Target, the PadR family transcriptional regulator PadR from Armatimonadota: MARELPRNDIPVFVLAVLESGPAHGYAIAREIDRRCDGGLVLRDGALYPALRALEDDGLIVGEWQPSTESGGPPRKTYRLTDEGKLEATRRATLWRSYAKNVERILGTLGGQDAEPAI

Starting nanobody (VHH): EVQLVESGGGVVQPGRSLRLSCAASGFTISSSFMHWVRQAPGKGLEWIGYINPEGNIFYNPSLKSLVTISRDDSTNTLYLQMNSLRAEDTAIYYCAKALYQDAPSIKDLGGYYWGKGTLVTVSS

Predicted complex (target, then binder):
């Protein structure tokens, strides 16, 4: 059952996608969906505020590019700044540490507990 | 539930002006990228322009002198003003809400929520 992406996690997911290379907003959204195999849903209207906040903080930069399709809307392609690359690594490290600690707290609750004893 | 209802189409004479409306419900148009797109008979989709949440408006350069996009936040309504209409402006005009911000291709129809369209026929 698909879950809505937590609003506070969207910025780190954007940084993670852009670590793989520049992308425009629609491509970022599709890549998040692809990585989650549809298990998490990006809520309507949630991506743009995250992109604005990251850009305002100097962590990403957007460059307008003409559409390759005749008469189509221009595209804004985002990429990490040098500061954004450092922050992406920092946030990812903190998130992985938190997730590891959550798994320790939960133990076998709500999961498969078939630990190989032998 | 997202709904988009276009209105204001009809038969008009060449040289006249026409204003189309798009009444939106289920979301706030000032929080979305709102587009106008048209399709002439036997042709593909042609992007007209969009308005972003900051109120900045971008037009297809080939149509820029002919059209004006505006938004009334108090009535949640998008407008397309068309001037000096010609027979080549005959088309179904669609209002569209982008699911994701910035520059999706209009060929990727799943990147938008579409209205049913309103027909404009420019004929003498």
């Amino acid at each position: 059952m698909a879950r809505e992406l937590p609003r506070n996690d969207i910025p780190v997911f954007v940084l993670a996608v852009l670590e793989s290379g520049p992308a425009h907003g629609y491509a970022i959204a599709r890549e998040i969906d692809r990585r989650c195999d549809g298990g998490l849903v990006l809520r309507d209207g949630a991506l743009y505020p995250a992109l604005r906040a990251l850009e305002d903080d100097g962590l990403i930069v957007g460059e307008w590019q003409p559409s390759t399709e005749s008469g189509g809307p221009p595209r804004k392609t985002y990429r990490l700044t040098d500061e954004g690359k450092l922050e992406a690594t920092r946030r990812a490290t903190l998130w992985r540490s938190y997730a590891k600690n959550v798994e320790r707290i939960l133990g076998t609750l709500g999961g498969q507990d078939a630990e190989p004893a032998i | 539930e997202v709904q988009l209802v276009e209105s204001g189409g009809g038969v008009v004479q060449p040289g006249r002006s026409l204003r189309l409306s798009c009444a939106a419900s289920g979301f706030t148009i000032s929080s979305s990228f709102m587009h106008w797109v048209r399709q002439a008979p036997g042709k593909g989709l042609e992007w007209i322009g969009y308005i972003n949440p900051e109120g900045n408006i971008f037009y297809n350069p080939s149509l820029k002198s002919l059209v004006t996009i505006s938004r009334d936040d108090s009535t949640n309504t998008l407008y397309l003003q068309m001037n000096s209409l010609r027979a080549e402006d005959t088309a179904i005009y669609y209002c569209a809400k982008a699911l994701y911000q910035d520059a999706p291709s209009i060929k990727d129809l799943g990147g938008y929520y579409w209205g049913k369209g309103t027909l404009v026929t420019v004929s003498s």

The site combines a helical surface of PadR (Y26, A29, Y48, R52) with loops around D44 and P73. At the start, the binder's CDR3 covers target Y26 and D44, CDR1 and CDR2 meet at target Y48, and binder W47 and Y50 lie against the P73 loop. Numbering is sequential along each chain, with no antibody scheme applied. All structures and binding effects here are predictions, not measurements.

For the H35W variant, predicted affinity declines sharply. Binder H35, in CDR1, only grazes target P73, and with tryptophan there the nanobody can no longer be placed reliably. The bulky indole probably lacks room, so the starting sequence remains the working design.

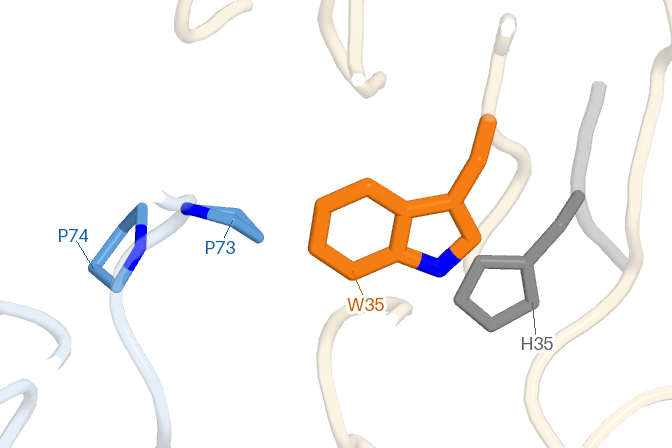
H35W beside target P73 and P74, with the old side chain in gray, the new one in orange and target residues in blue. These views use one predicted model apiece and draw its polar contacts as dashes; the text follows the consensus of the predictions, so the two can differ.

What E54D produces is tighter predicted binding, and it enters the working design. This CDR2 aspartate keeps the glutamate's hydrogen bond and packing with target Y48 and its salt bridge to R52, and now also rests against R52. Elsewhere, binder F58, Q101 and A103 pick up target W64, L47 and P73 respectively, while binder W47 leaves G71. The shorter acid may draw the surfaces closer.

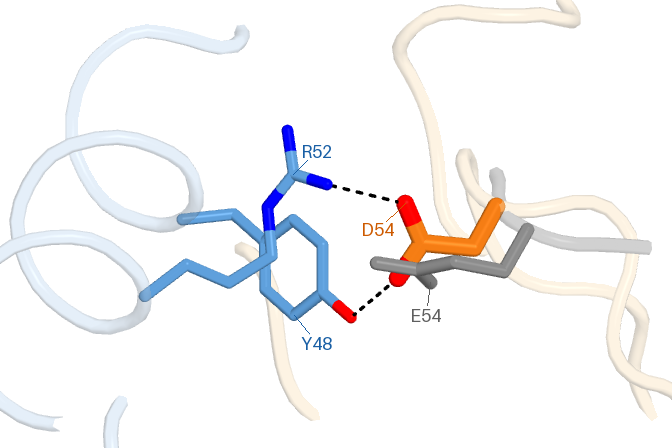
E54D with target Y48 and R52.

Modelled binding after L99H is on par with that of the working design, which keeps leucine. In CDR3, L99 brushes target D44, while histidine finds no lasting partner. Binder D102 gains target H24 and Y26, and binder Q101 trades L47 for G45, apparently without net benefit.

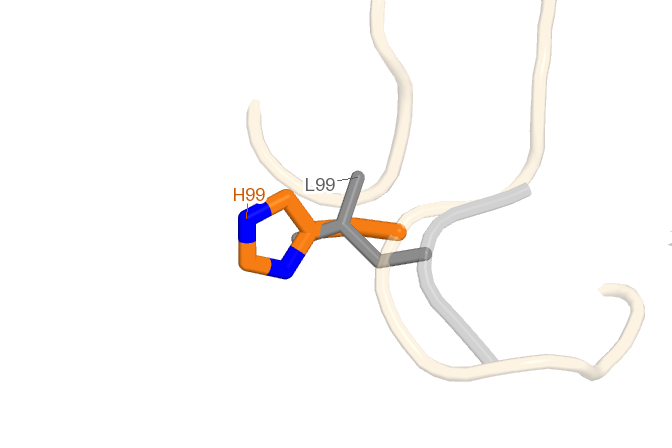
L99H, with no target residue near enough to draw.

The S31T/Q101S variant is classed as affinity-enhancing in the prediction, and both replacements carry forward. Binder position 31 loses a faint touch on target G45. At 101, glutamine lies against target L47, Y48 and L51, whereas serine keeps only L47 and Y48. A smaller residue may fit more comfortably, but the contacts don't explain the gain, and neither replacement can be credited alone.

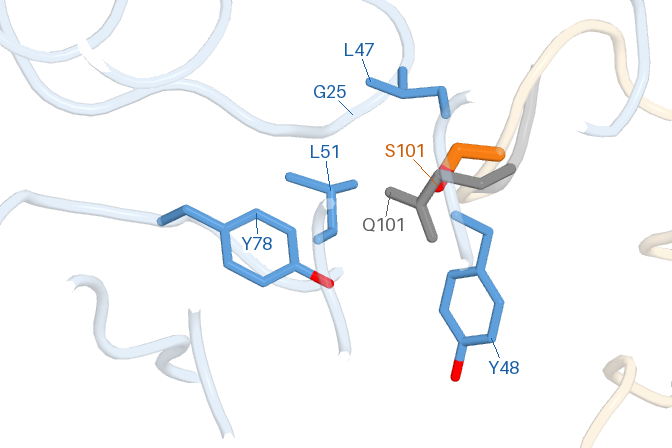
Q101S among target G25, L47, Y48, L51 and Y78.

G110S, in CDR3, has a neutral influence on computed binding and is not kept. The glycine has no stable contact with PadR. Serine just reaches target Y26, while binder D108 stops packing against that ring, so the changes may offset each other.

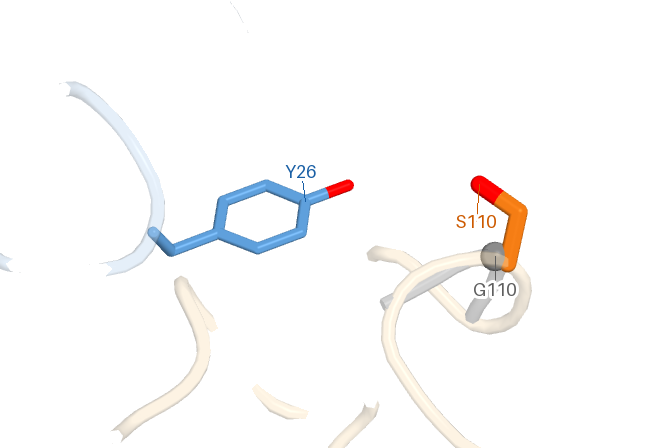
G110S near target Y26.

With F27L/F58E, binding drops steeply, per the model, and the pair is discarded. Binder position 27 loses a marginal contact with target D44. Binder F58 sits against target W64 and P74, but glutamate holds neither, and binder Y50 loses its hydrogen bond to the P74 backbone. A charge plausibly suits those nonpolar rings poorly, though F27L could also disturb CDR1.

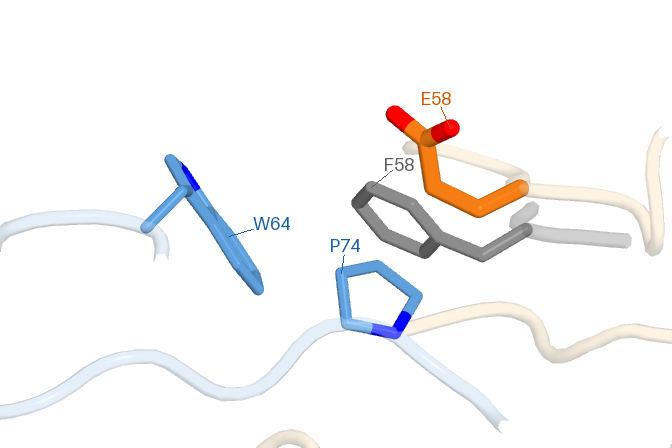
F58E with target W64 and P74.

For the L99H/A103G variant, predicted affinity improves, and both replacements join the working design. Binder H99 now leans on target Y26, where leucine had no persistent contact, and binder D108 gives up its packing on that ring. At 103, alanine's contact with target P73 gives way to a hydrogen bond from the glycine backbone to target R75. Since L99H alone was neutral in an earlier background, glycine's flexibility may be what lets the loop settle, possibly in cooperation with the histidine.

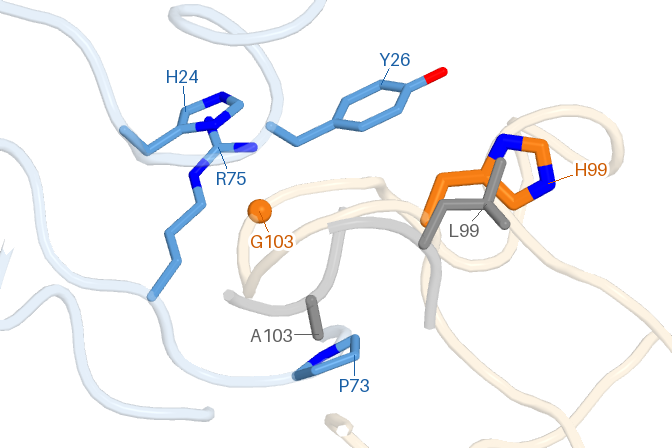
A103G and L99H with target H24, Y26, P73 and R75.

T28N leaves modelled binding essentially unaltered, and threonine stays. Neither residue at this CDR1 position engages PadR consistently, as expected for a polar exchange outside the interface.

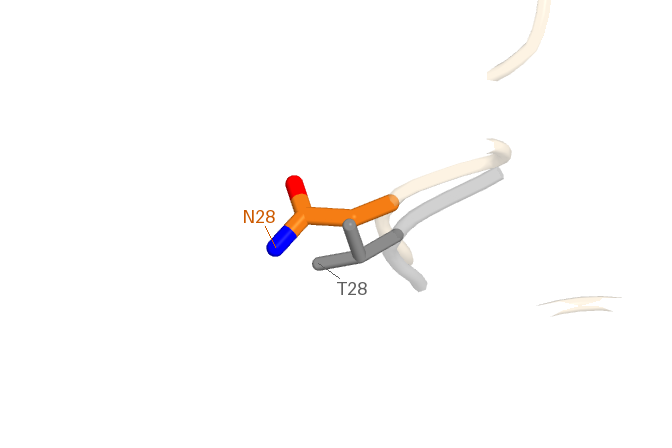
T28N, with no target residue within drawing range.

Predicted binding after F58V is worse than that of the working design, so phenylalanine is retained. Valine still meets target P74 but no longer reaches W64. Binder Y50 also loses its packing and hydrogen bond with P74, and binder D102 comes off target R75. This single replacement suggests that being hydrophobic is not enough at 58, and that the ring's reach matters.

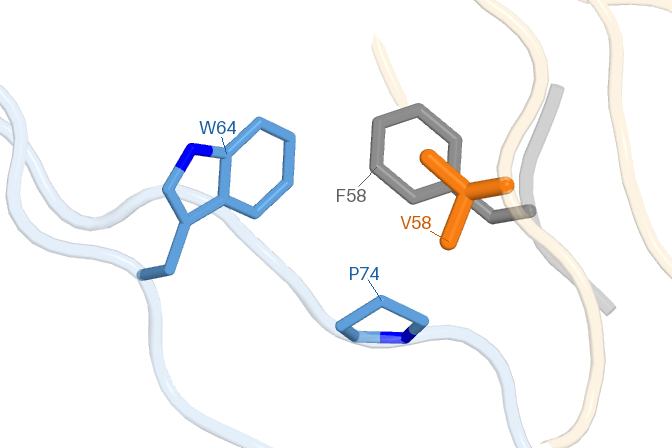
F58V with target W64 and P74.

The prediction puts S101K/G111R in the strongly affinity-reducing class, and it is set aside. In the current working design, binder S101 nestles against target G25 and binder G111 skims Y26. The variant has no dependable bound arrangement. Long, positively charged side chains may crowd these spots, although either replacement could be responsible.

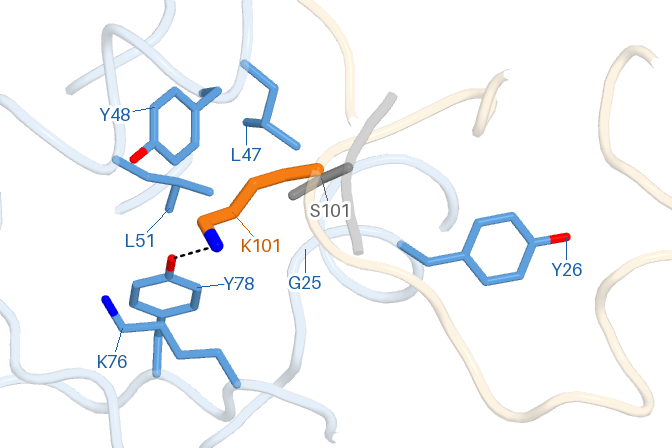
S101K among target G25, Y26, L47, Y48, L51, K76 and Y78.

D102M/D108W, within CDR3, heavily disfavors binding in the model and is not adopted. Binder D102 makes a backbone-to-backbone hydrogen bond with target Y26, lies against R75 and hydrogen-bonds to the K76 backbone, while binder D108 hardly meets Y26. The variant's placement is too uncertain to read new contacts. Methionine presumably cannot reproduce the aspartate's polar interactions, but the bulk at 108 may also contribute.

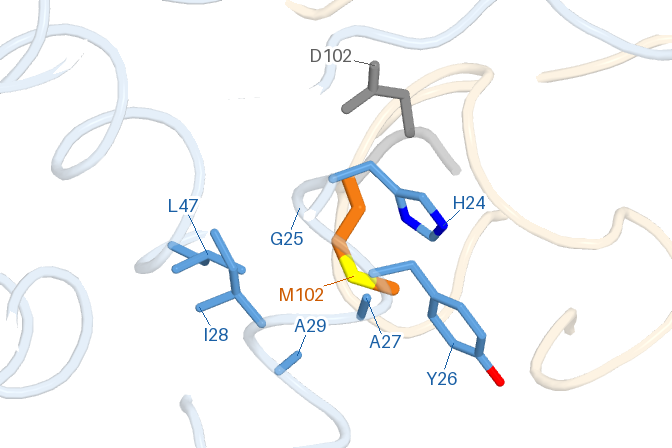
D102M laid onto the earlier design's pose, with target H24, G25, Y26, A27, I28, A29 and L47.

With T31H/Y100L, computed binding holds steady, and the working design is unchanged. Either residue at binder position 31 only grazes target G45. Binder Y100 covers target Y26, A29 and L42, whereas leucine contacts Y26 and D44. New hydrogen bonds link binder S32 and the S101 backbone to target D44, and the binder D102 backbone to R75. These may compensate for packing lost by binder Y50, H99 and D102.

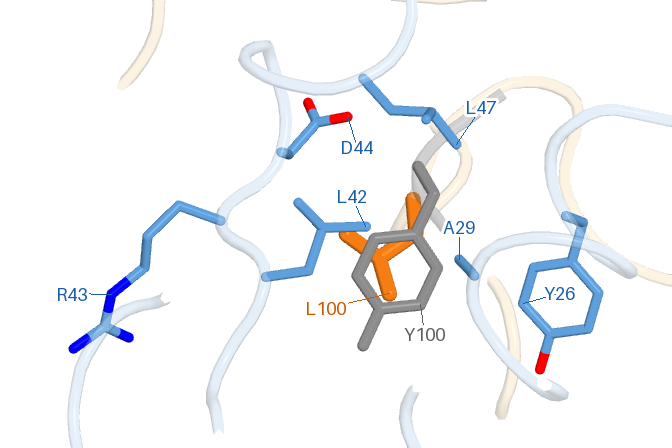
Y100L with target Y26, A29, L42, R43, D44 and L47.

What D54L/P104L produces is far weaker predicted binding, so neither replacement is kept. Binder D54 normally bonds to target Y48 and R52, and binder P104 rests on Y26, but no convincing complex emerges for the variant. Leucine's side chain can form neither a salt bridge nor a hydrogen bond, and removing proline may loosen CDR3. The two effects cannot be separated here.

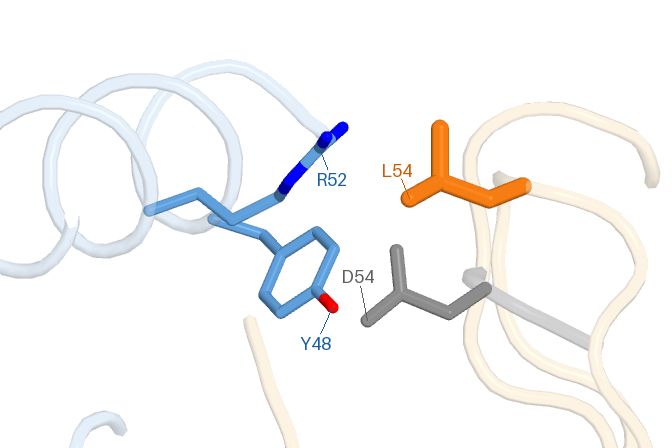
D54L with target Y48 and R52.

Expected binding after S32Y/Y50W is much worse than that of the working design, which stands. Binder S32 scarcely reaches target D44, while tyrosine presses against D44 and G45. At 50, tryptophan contacts target W64 in place of tyrosine's packing on P73 and P74 and its bond to the P74 backbone. Binder H35, H99 and S101 also lose target P73, Y26 and G25 respectively. The larger residues may together push the nanobody out of register.

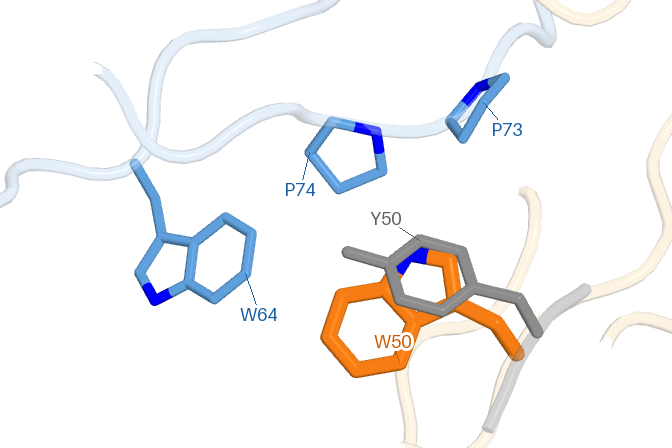
Y50W with target W64, P73 and P74.

For the H99I/G103A variant, predicted affinity declines, and the pair is not carried forward. Isoleucine gives up histidine's packing on target Y26 for glancing contacts with D44 and G45. Alanine loses the backbone hydrogen bond to target R75 and only brushes P73. Binder S101 shifts from target G25 to Y48, while binder D102 and D108 gain G25 and Y26 respectively, apparently too little to compensate. This supports the H99 and G103 pairing without isolating either.

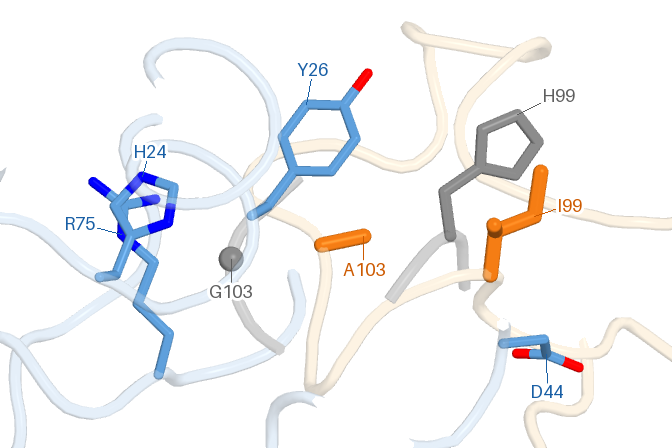
G103A and H99I with target H24, Y26, D44 and R75.

The best design overall carries S31T/E54D/L99H/Q101S/A103G. It is predicted to bind far better than the start, with moderate confidence in the modelled interface.

Its sequence: EVQLVESGGGVVQPGRSLRLSCAASGFTISTSFMHWVRQAPGKGLEWIGYINPDGNIFYNPSLKSLVTISRDDSTNTLYLQMNSLRAEDTAIYYCAKAHYSDGPSIKDLGGYYWGKGTLVTVSS

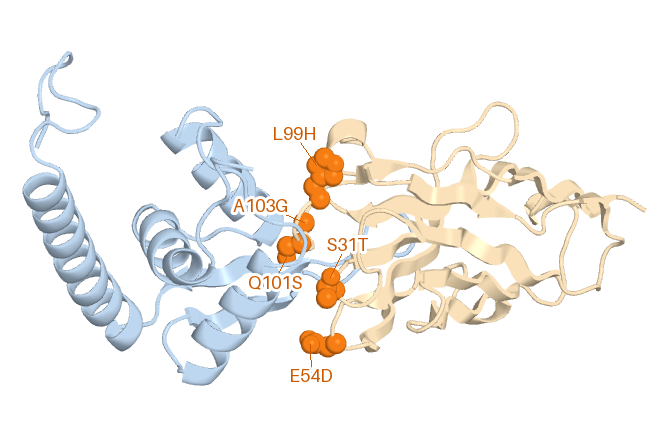
The final complex, with PadR in pale blue, the nanobody in pale orange and side chains that differ from the start as orange spheres.

Against this target, the predictions favor a short acid at binder position 54 to engage target Y48 and R52, with binder F33 and P53 also against Y48. The target's P73 and P74 call for aromatic partners: W47, Y50 with its hydrogen bond to the target backbone, and F58, whose ring also reaches target W64. In CDR3, binder K97 pairs with target D44, while binder H99, Y100 and P104 surround target Y26, with leucine tolerated at 100 alongside T31H. The compact binder stretch of S101, D102 and G103 appears to suit a close approach to the target backbone and R75.

The predictions argue against tryptophan at binder position 35 and valine at 58. On the less direct evidence of paired replacements, they also discourage a charge at 58, extra bulk at 32 and 50, long basic residues at 101 and 111, and hydrophobic replacements for D54 or D102.